Student: How does a nanobody grip a site where charged loops, rich in lysine and arginine, lie alongside aromatic and aliphatic side chains? That is the problem posed by this MepB domain containing protein from Bacteroidota.

The target sequence: METSTIWSANTIHKDLLEAKEQLYDTCNLDCTQPIAEAESADYGAYTFKINKQAVVYRVAKITPTKVGQFVTLWKRSEKGPIAPFEITDDIDLFIVSTRNDSHFGQFIFPKSVLHQKGILSDDKKEGKRAIRVYPPWDNTTSKQAQKTQQWQLDYFVTIPSDKPADLDLIKKLIP

The starting nanobody: EVQLVESGGGVVQPGGSLRLSCVASRIDFEESFMAWYRQTPGNQRDWLATILNDGTKYYADSVKGRFTVSRDNAKNTVYLQMNSLRPEDTALYYCRDENRQYWGQGTLVTVSS

A model of the two together, with the target as the first chain:
């Protein structure tokens, strides 16, 4: 298995390209060519694999009235409406890039975590079609936002990585 | 808690038009995904249209070209413009906040000659 897959750069969102160069290649991760989703291009929507794990990728956006960054996380159902992702989908990781001026990083969420937090659907409960993420540079003030930021930051890496612990986290999340 | 109130339903002849409104309260409407569904007795609710926070719109095939969803964030309101109405469009119409999964109470549309 080769770890030096070269991506066709002309059609890939710049944030994903930067993450590959500055994080995935640096950590010697085996990444397949990203495939753009038909919809959600404004949120940088791609699928690919890292070390044979299936990834759904998104880019979050800053919104003018709230702390944190908004990101869509939905799929089209067979009958047409947008729907939450399901725990039974063939997806292992959900990666969300965040950027604010000079700050850049990613959340790398295992499916089990998003399921535990009610974001993925199962046979008993409908998940969510969008979430708000709180990178470390966003100063949350409400109790709800602070609680959300607290668990989300367990899955966050700064790009380029500036902490040895980020590399340990990558090895844990993407074995 | 979220409250969604639909209005604008009524009786209309085939080929006619109606505009439904749904006013939302106690939500961050600017970040909401709003959708319209309809239901006939004994059936599940059918999805019709969704409008995302950024104005992106999706439609069920059965209404594409006849129905238009829109939103006015200043009024916390989502609309469904229904044109070229047919008797099979007779139903109870609901709006829904897709992110918080709240439903309105519904407004009745009857299409009959």
């Amino acid at each position: 298995m080769e770890t030096s897959t070269i991506w066709s750069a002309n059609t890939i969102h710049k944030d994903l390209l930067e993450a590959k160069e500055q994080l995935y290649d640096t950590c010697n991760l085996d990444c397949t060519q990203p495939i753009a989703e038909a919809e959600s291009a404004d949120y940088g929507a791609y699928t690919f694999k890292i070390n044979k794990q299936a990834v759904v990728y998104r880019v979050a956006k800053i919104t003018p009235t709230k702390v944190g960054q908004f990101v869509t996380l939905w799929k089209r159902s067979e009958k047409g409406p947008i729907a939450p992702f399901e725990i039974t989908d063939d997806i292992d990781l959900f990666i969300v890039s965040t950027r604010n001026d000079s700050h850049f990083g990613q959340f790398i969420f295992p499916k089990s975590v998003l399921h535990q937090k009610g974001i993925l659907s199962d046979d008993k409960k409908e998940g969510k079609r969008a979430i708000r993420v709180y990178p470390p540079w966003d100063n949350t003030t409400s109790k709800q936002a602070q609680k959300t930021q607290q668990w989300q930051l367990d899955y966050f890496v700064t790009i380029p990585s500036d902490k040895p612990a980020d590399l340990d986290l990558i090895k844990k999340l993407i074995p | 808690e979220v409250q969604l109130v639909e209005s604008g339903g009524g009786v209309v002849q085939p080929g006619g038009s109606l505009r439904l409104s749904c006013v939302a309260s106690r939500i961050d409407f600017e970040e909401s995904f709003m959708a319209w569904y309809r239901q006939t007795p004994g059936n599940q609710r059918d999805w019709l249209a969704t409008i995302l926070n950024d104005g992106t719109k999706y439609y069920a095939d059965s209404v594409k070209g006849r129905f238009t969803v829109s939103r006015d964030n200043a009024k916390n309101t989502v609309y469904l413009q229904m044109n070229s109405l047919r008797p099979e469009d007779t139903a109870l119409y609901y709006c829904r906040d897709e992110n918080r999964q709240y439903w309105g109470q519904g407004t009745l549309v009857t299409v009959s000659s």

Tutor: It has to cover nonpolar surface without burying unpartnered charges. All structures and binding effects here come from computer modelling, not measurement. Numbering runs sequentially along each chain, without an antibody scheme, and each candidate is compared with the parent, the best design so far.

Student: In the binder, F33 of CDR1 rests against target F70, T72, I82, R129 and A130, and N53 of CDR2 against F70. What does F33W+N53Q do?

Tutor: Predicted affinity falls sharply, and the binder can no longer be placed reliably. Both side chains grow, so crowding is plausible, but neither can be singled out.

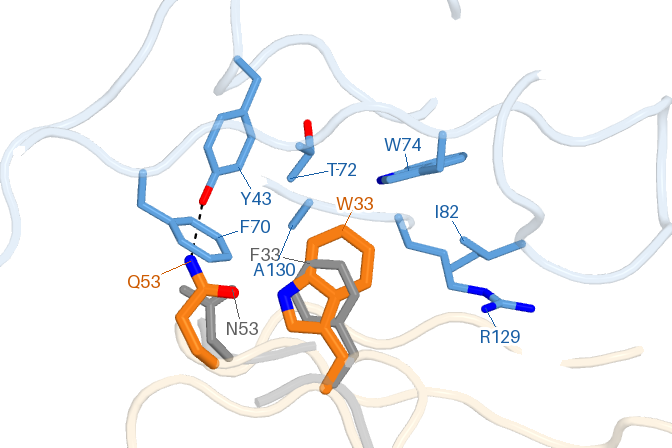
F33W+N53Q near target F70, I82 and R129, with old side chains gray, new ones orange and target residues blue. These views use one predicted model apiece and draw its polar contacts as dashes; the discussion ignores those that don't recur across predictions.

Student: What about F33Y+N99G? It adds a hydroxyl to that same ring and removes a CDR3 side chain that only grazes target A130.

Tutor: This is predicted to be very damaging, again leaving no trustworthy complex. The hydroxyl may be hard to accommodate, or glycine may loosen CDR3.

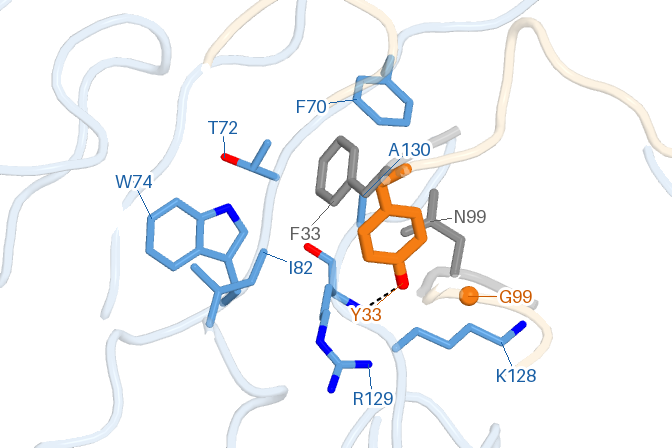
F33Y+N99G near target F70, K128, R129 and A130.

Student: Binder Y58, in CDR2, lies against target E39, W74 and I82. How does Y58V fare?

Tutor: It is predicted to impair binding. Valine still meets W74 and I82 but loses E39, and probably covers this patch less fully than a ring does.

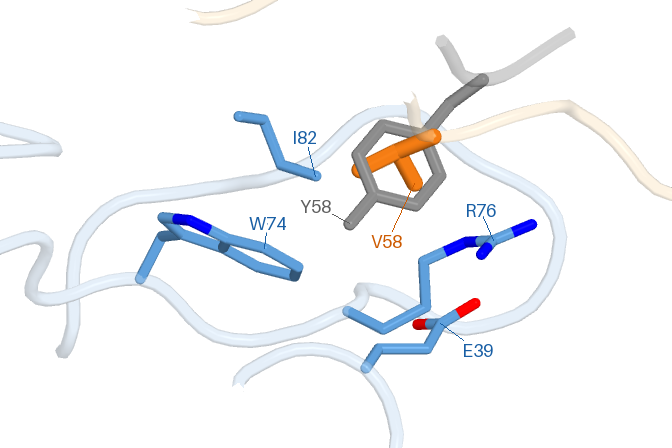
Y58V beside target E39, W74 and I82.

Student: Binder E31, in CDR1, leans on target K66 and forms salt bridges with K66 and R132. Binder L52, in CDR2, brushes target W74 and I82. What happens with E31F+L52F?

Tutor: Predicted affinity drops steeply. F52 settles against W74 and I82, while F31 lies on target T63 and P64 and the salt bridges vanish. Losing that charge pairing is a likely cause, although F52 could contribute.

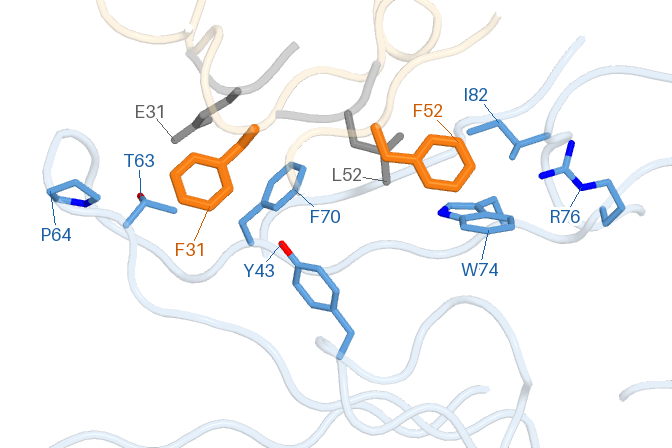
E31F+L52F with target T63, P64, W74 and I82.

Student: Binder D54, in CDR2, sits near another acid, target D42. Binder Q101, in CDR3, touches target E126 and hydrogen-bonds to the backbone of E126 and G127. What of D54K+Q101H?

Tutor: It is predicted to be tolerated, with no real gain, so the parent stays. K54 lands near target K61, perhaps exchanging one repulsion for another. H101 keeps the E126 packing and G127 bond. Elsewhere, binder N99 gains contact with target K128 and R129, but binder E98 approaches the like-charged E126 and binder Y58 leaves target W74.

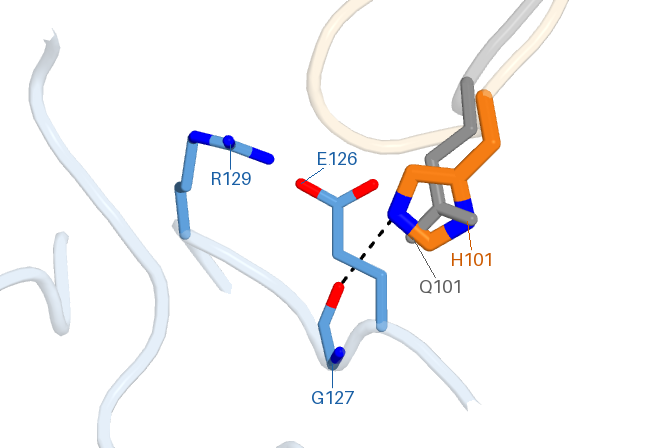
Q101H beside target E126, G127 and R129.

Student: And E31D+Q101H, which shortens the acid facing target K66 and R132 and again replaces the glutamine at target E126 and G127?

Tutor: That is predicted to improve binding, and it becomes the parent. D31 keeps the salt bridges and meets target F70, while H101 holds E126 and G127. Binder D28 now packs against K66, and binder E30 and N99 hydrogen-bond to target T65 and the R129 backbone, respectively. The loops may seat better, though neither replacement earns the credit alone.

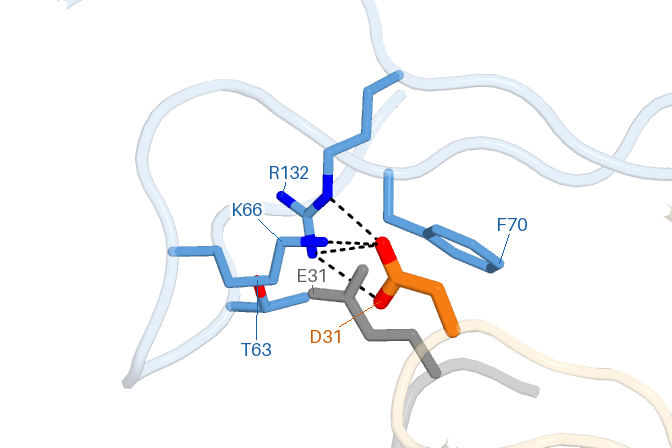
E31D among target K66, F70 and R132.

Student: Binder F33 now contacts target F70, I82, R129 and A130, and binder L52 still skims W74 and I82. What does F33L+L52K give?

Tutor: A large fall in predicted affinity. L33 only grazes the ring's former partners, K52 scarcely reaches target Y43, T72 and W74, and binder E98 loses a salt bridge to R129. An unpaired lysine by a largely nonpolar patch may be costly, so this does not rule out leucine at 33.

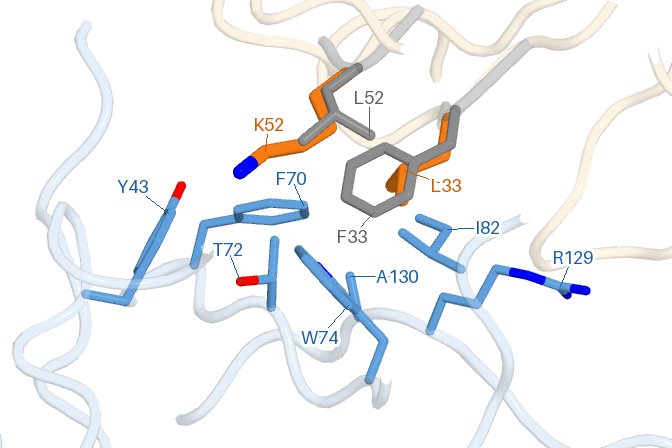
F33L+L52K near target Y43, F70, W74 and R129.

Student: In this parent, binder Y58 rests on target W74 and I82. What if Y58F removes its hydroxyl?

Tutor: Predicted affinity rises, and F58 is carried forward. The ring keeps W74 and I82 and also lies against target R76. It probably preserves the broad packing face while sparing the cost of stripping water from a hydroxyl.

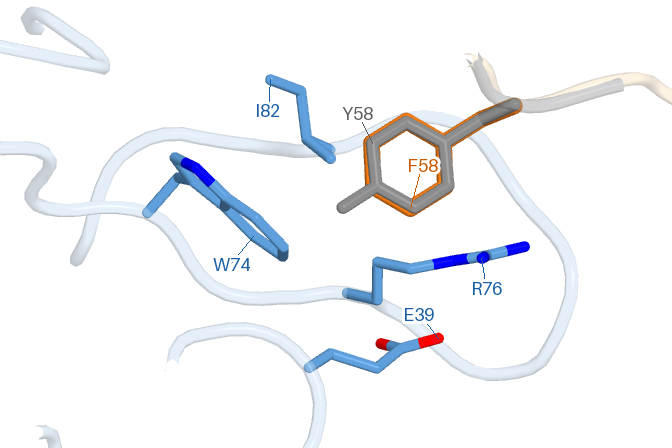
Y58F beside target W74, R76 and I82.

Student: D31Y+F33W replaces the acid paired with target K66 and R132 and enlarges the ring by target F70 and R129. How does it do?

Tutor: It is predicted to impair binding severely. No dependable arrangement emerges, so lost charge pairing and excess bulk are only inferences.

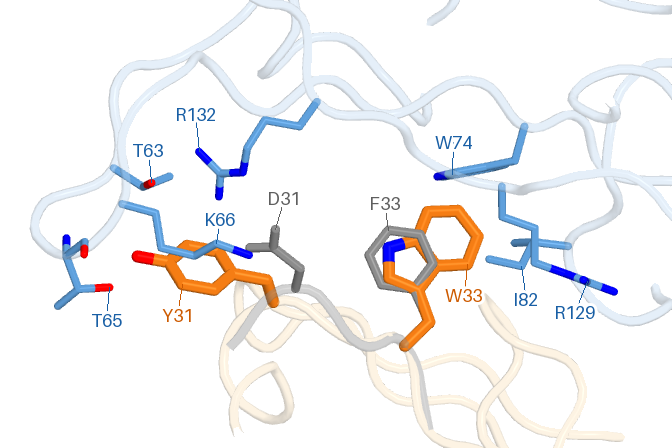
D31Y+F33W laid onto the parent's pose, near target K66, R129 and R132.

Student: With F33K+L52Y, that same ring becomes a cation, and the binder leucine now resting on target W74 becomes aromatic. What follows?

Tutor: Predicted affinity falls a long way, and the binder's placement is uncertain. Target R129 might repel the lysine, or the tyrosine might not fit.

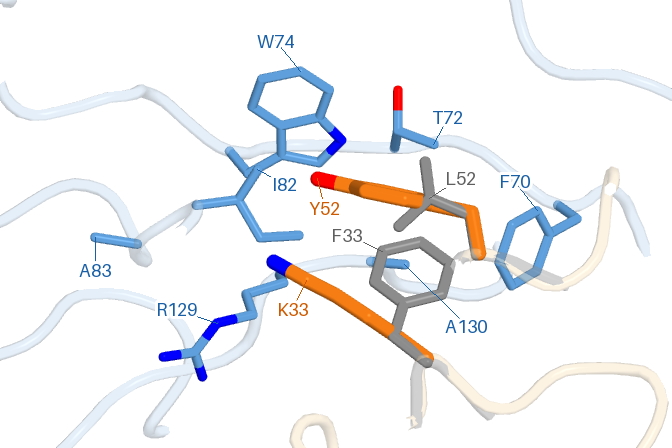
F33K+L52Y laid onto the parent's pose, near target F70, W74 and R129.

Student: Binder T50, in CDR2, touches target I82, while binder F58 covers W74, R76 and I82. What about T50Y+F58S?

Tutor: The pair is predicted to be highly damaging. Y50 packs against W74 and I82 and hydrogen-bonds to target E39, and S58 bonds to R76. Apparently these contacts cannot substitute for the ring at 58, or the larger residue at 50 strains the fit.

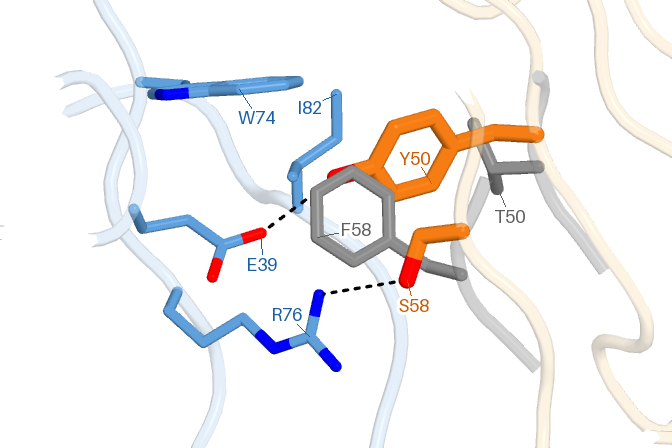
T50Y+F58S with target E39, W74, R76 and I82.

Student: Binder R100, in CDR3, has no lasting target contact, and F33 still meets target F70, I82, R129 and A130. How does F33L+R100N fare?

Tutor: It is predicted to be advantageous, and both replacements enter the parent. L33 rests on R129, N100 lightly touches target K128, and binder N99 gains a backbone hydrogen bond to K128. Removing a positive charge near this basic loop may help, though the effects are not separated. Since leucine can serve at 33, suspicion for the F33L+L52K result shifts toward the lysine.

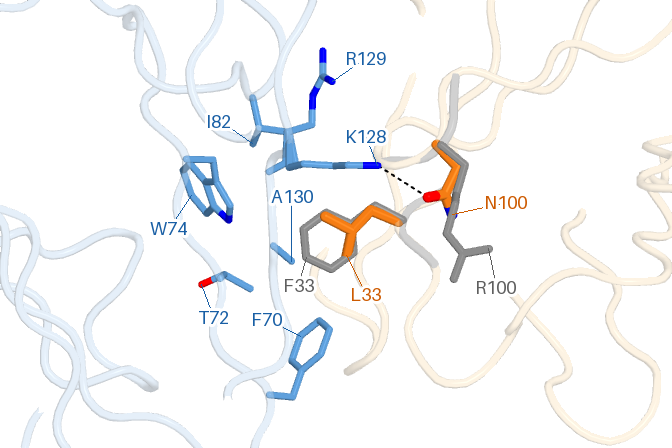
F33L+R100N near target F70, K128 and R129.

Student: Binder D31 packs against target K66 and F70 and pairs with K66 and R132. What does reverting it with D31E do?

Tutor: Predicted affinity is essentially unchanged, so D31 stays. Glutamate makes the same contacts, suggesting that charge matters more than length in this parent.

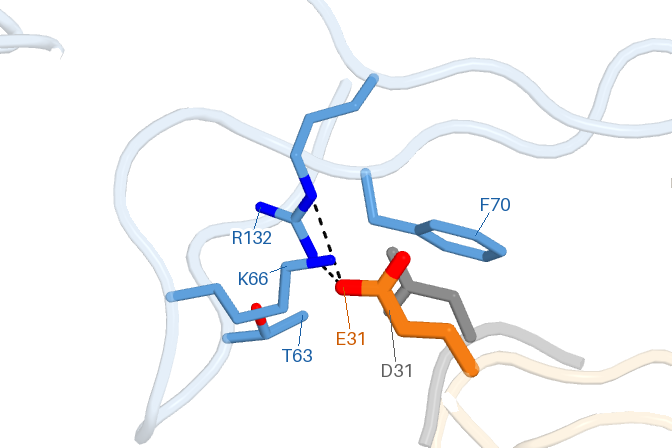
D31E among target K66, F70 and R132.

Student: Binder N99 lies against target K128, bonds to it through the backbone, and also hydrogen-bonds to the backbone of R129 and A130. What about N99D?

Tutor: It is predicted to impair binding greatly. D99 gains a salt bridge with R129 and keeps the bond to its backbone, but loses the bonds to K128 and A130. Binder E98 and H101 lose hydrogen bonds to target R129 and G127, and binder F58 leaves target R76, although binder L33 gains A130. Aspartate lacks asparagine's side-chain donor, which probably unsettles a network worth more than the new charge pair.

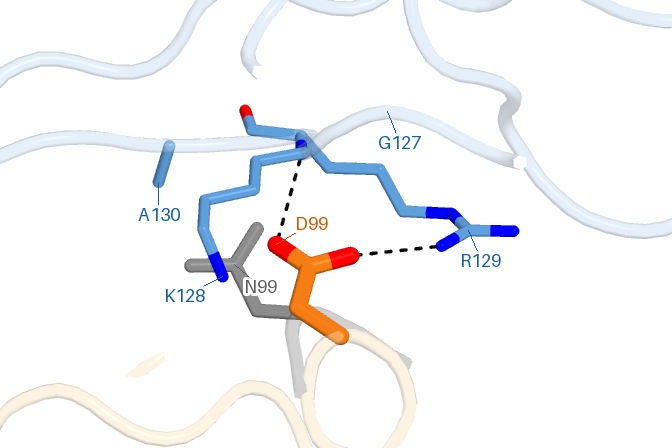
N99D beside target K128, R129 and A130.

Student: Binder F58 covers target W74, R76 and I82, and binder H101 holds target E126 and the G127 backbone. What does F58Y+H101N do?

Tutor: Predicted affinity falls. Y58 keeps the same partners, whereas N101 hardly reaches E126 and loses the G127 bond. That loss may matter, and the earlier Y58F result suggests the hydroxyl costs something too.

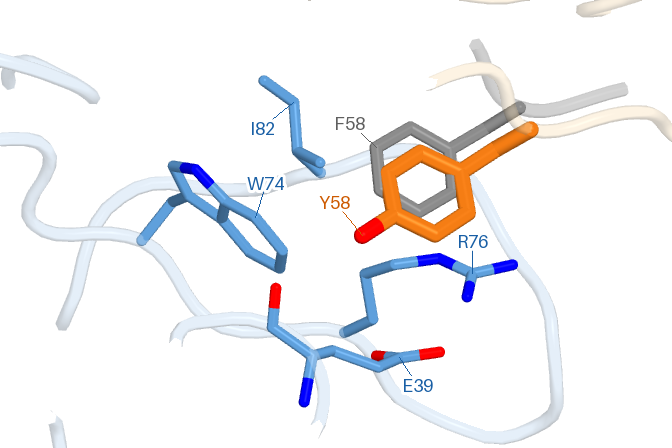
F58Y beside target W74, R76 and I82.

Student: Which design comes out best overall?

Tutor: The one carrying E31D+F33L+Y58F+R100N+Q101H. It has a confidently modelled interface and is predicted to bind far better than the start.

Its sequence: EVQLVESGGGVVQPGGSLRLSCVASRIDFEDSLMAWYRQTPGNQRDWLATILNDGTKFYADSVKGRFTVSRDNAKNTVYLQMNSLRPEDTALYYCRDENNHYWGQGTLVTVSS

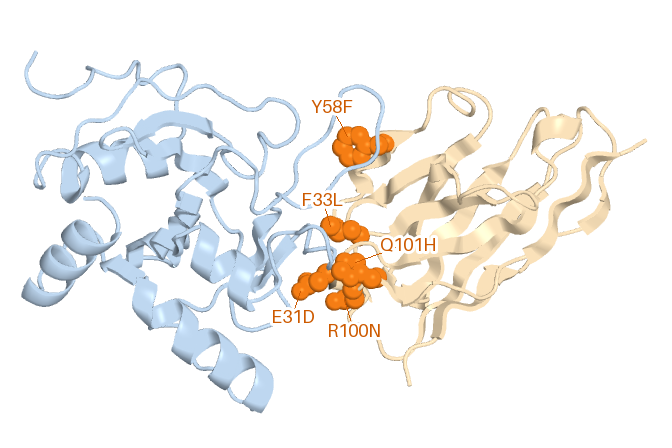
The whole final complex, with the target pale blue, the binder pale orange and side chains that differ from the start as orange spheres.

Student: So what does this target want from a binder?

Tutor: The predictions favor an acid of either length at binder position 31, facing target K66 and R132, with binder D28 and E30 alongside. They favor a ring at binder 58, phenylalanine over tyrosine, on target W74, R76 and I82. Nearby, binder T50 touches I82 and framework W47 covers target G80 and P81.

Along target E126 to A130, they favor hydrogen bonding from CDR3, especially a neutral amide at 99, accompanied by binder E98 and H101, while binder R96 pairs with E126. Leucine at binder 33 is favored together with asparagine at 100.

They argue against an acid at 99 and small side chains at 58. With less certainty, because these replacements come in pairs, they also disfavor aromatics at 31, 50 or 52, lysine at 33 or 52, and rings larger than phenylalanine at 33.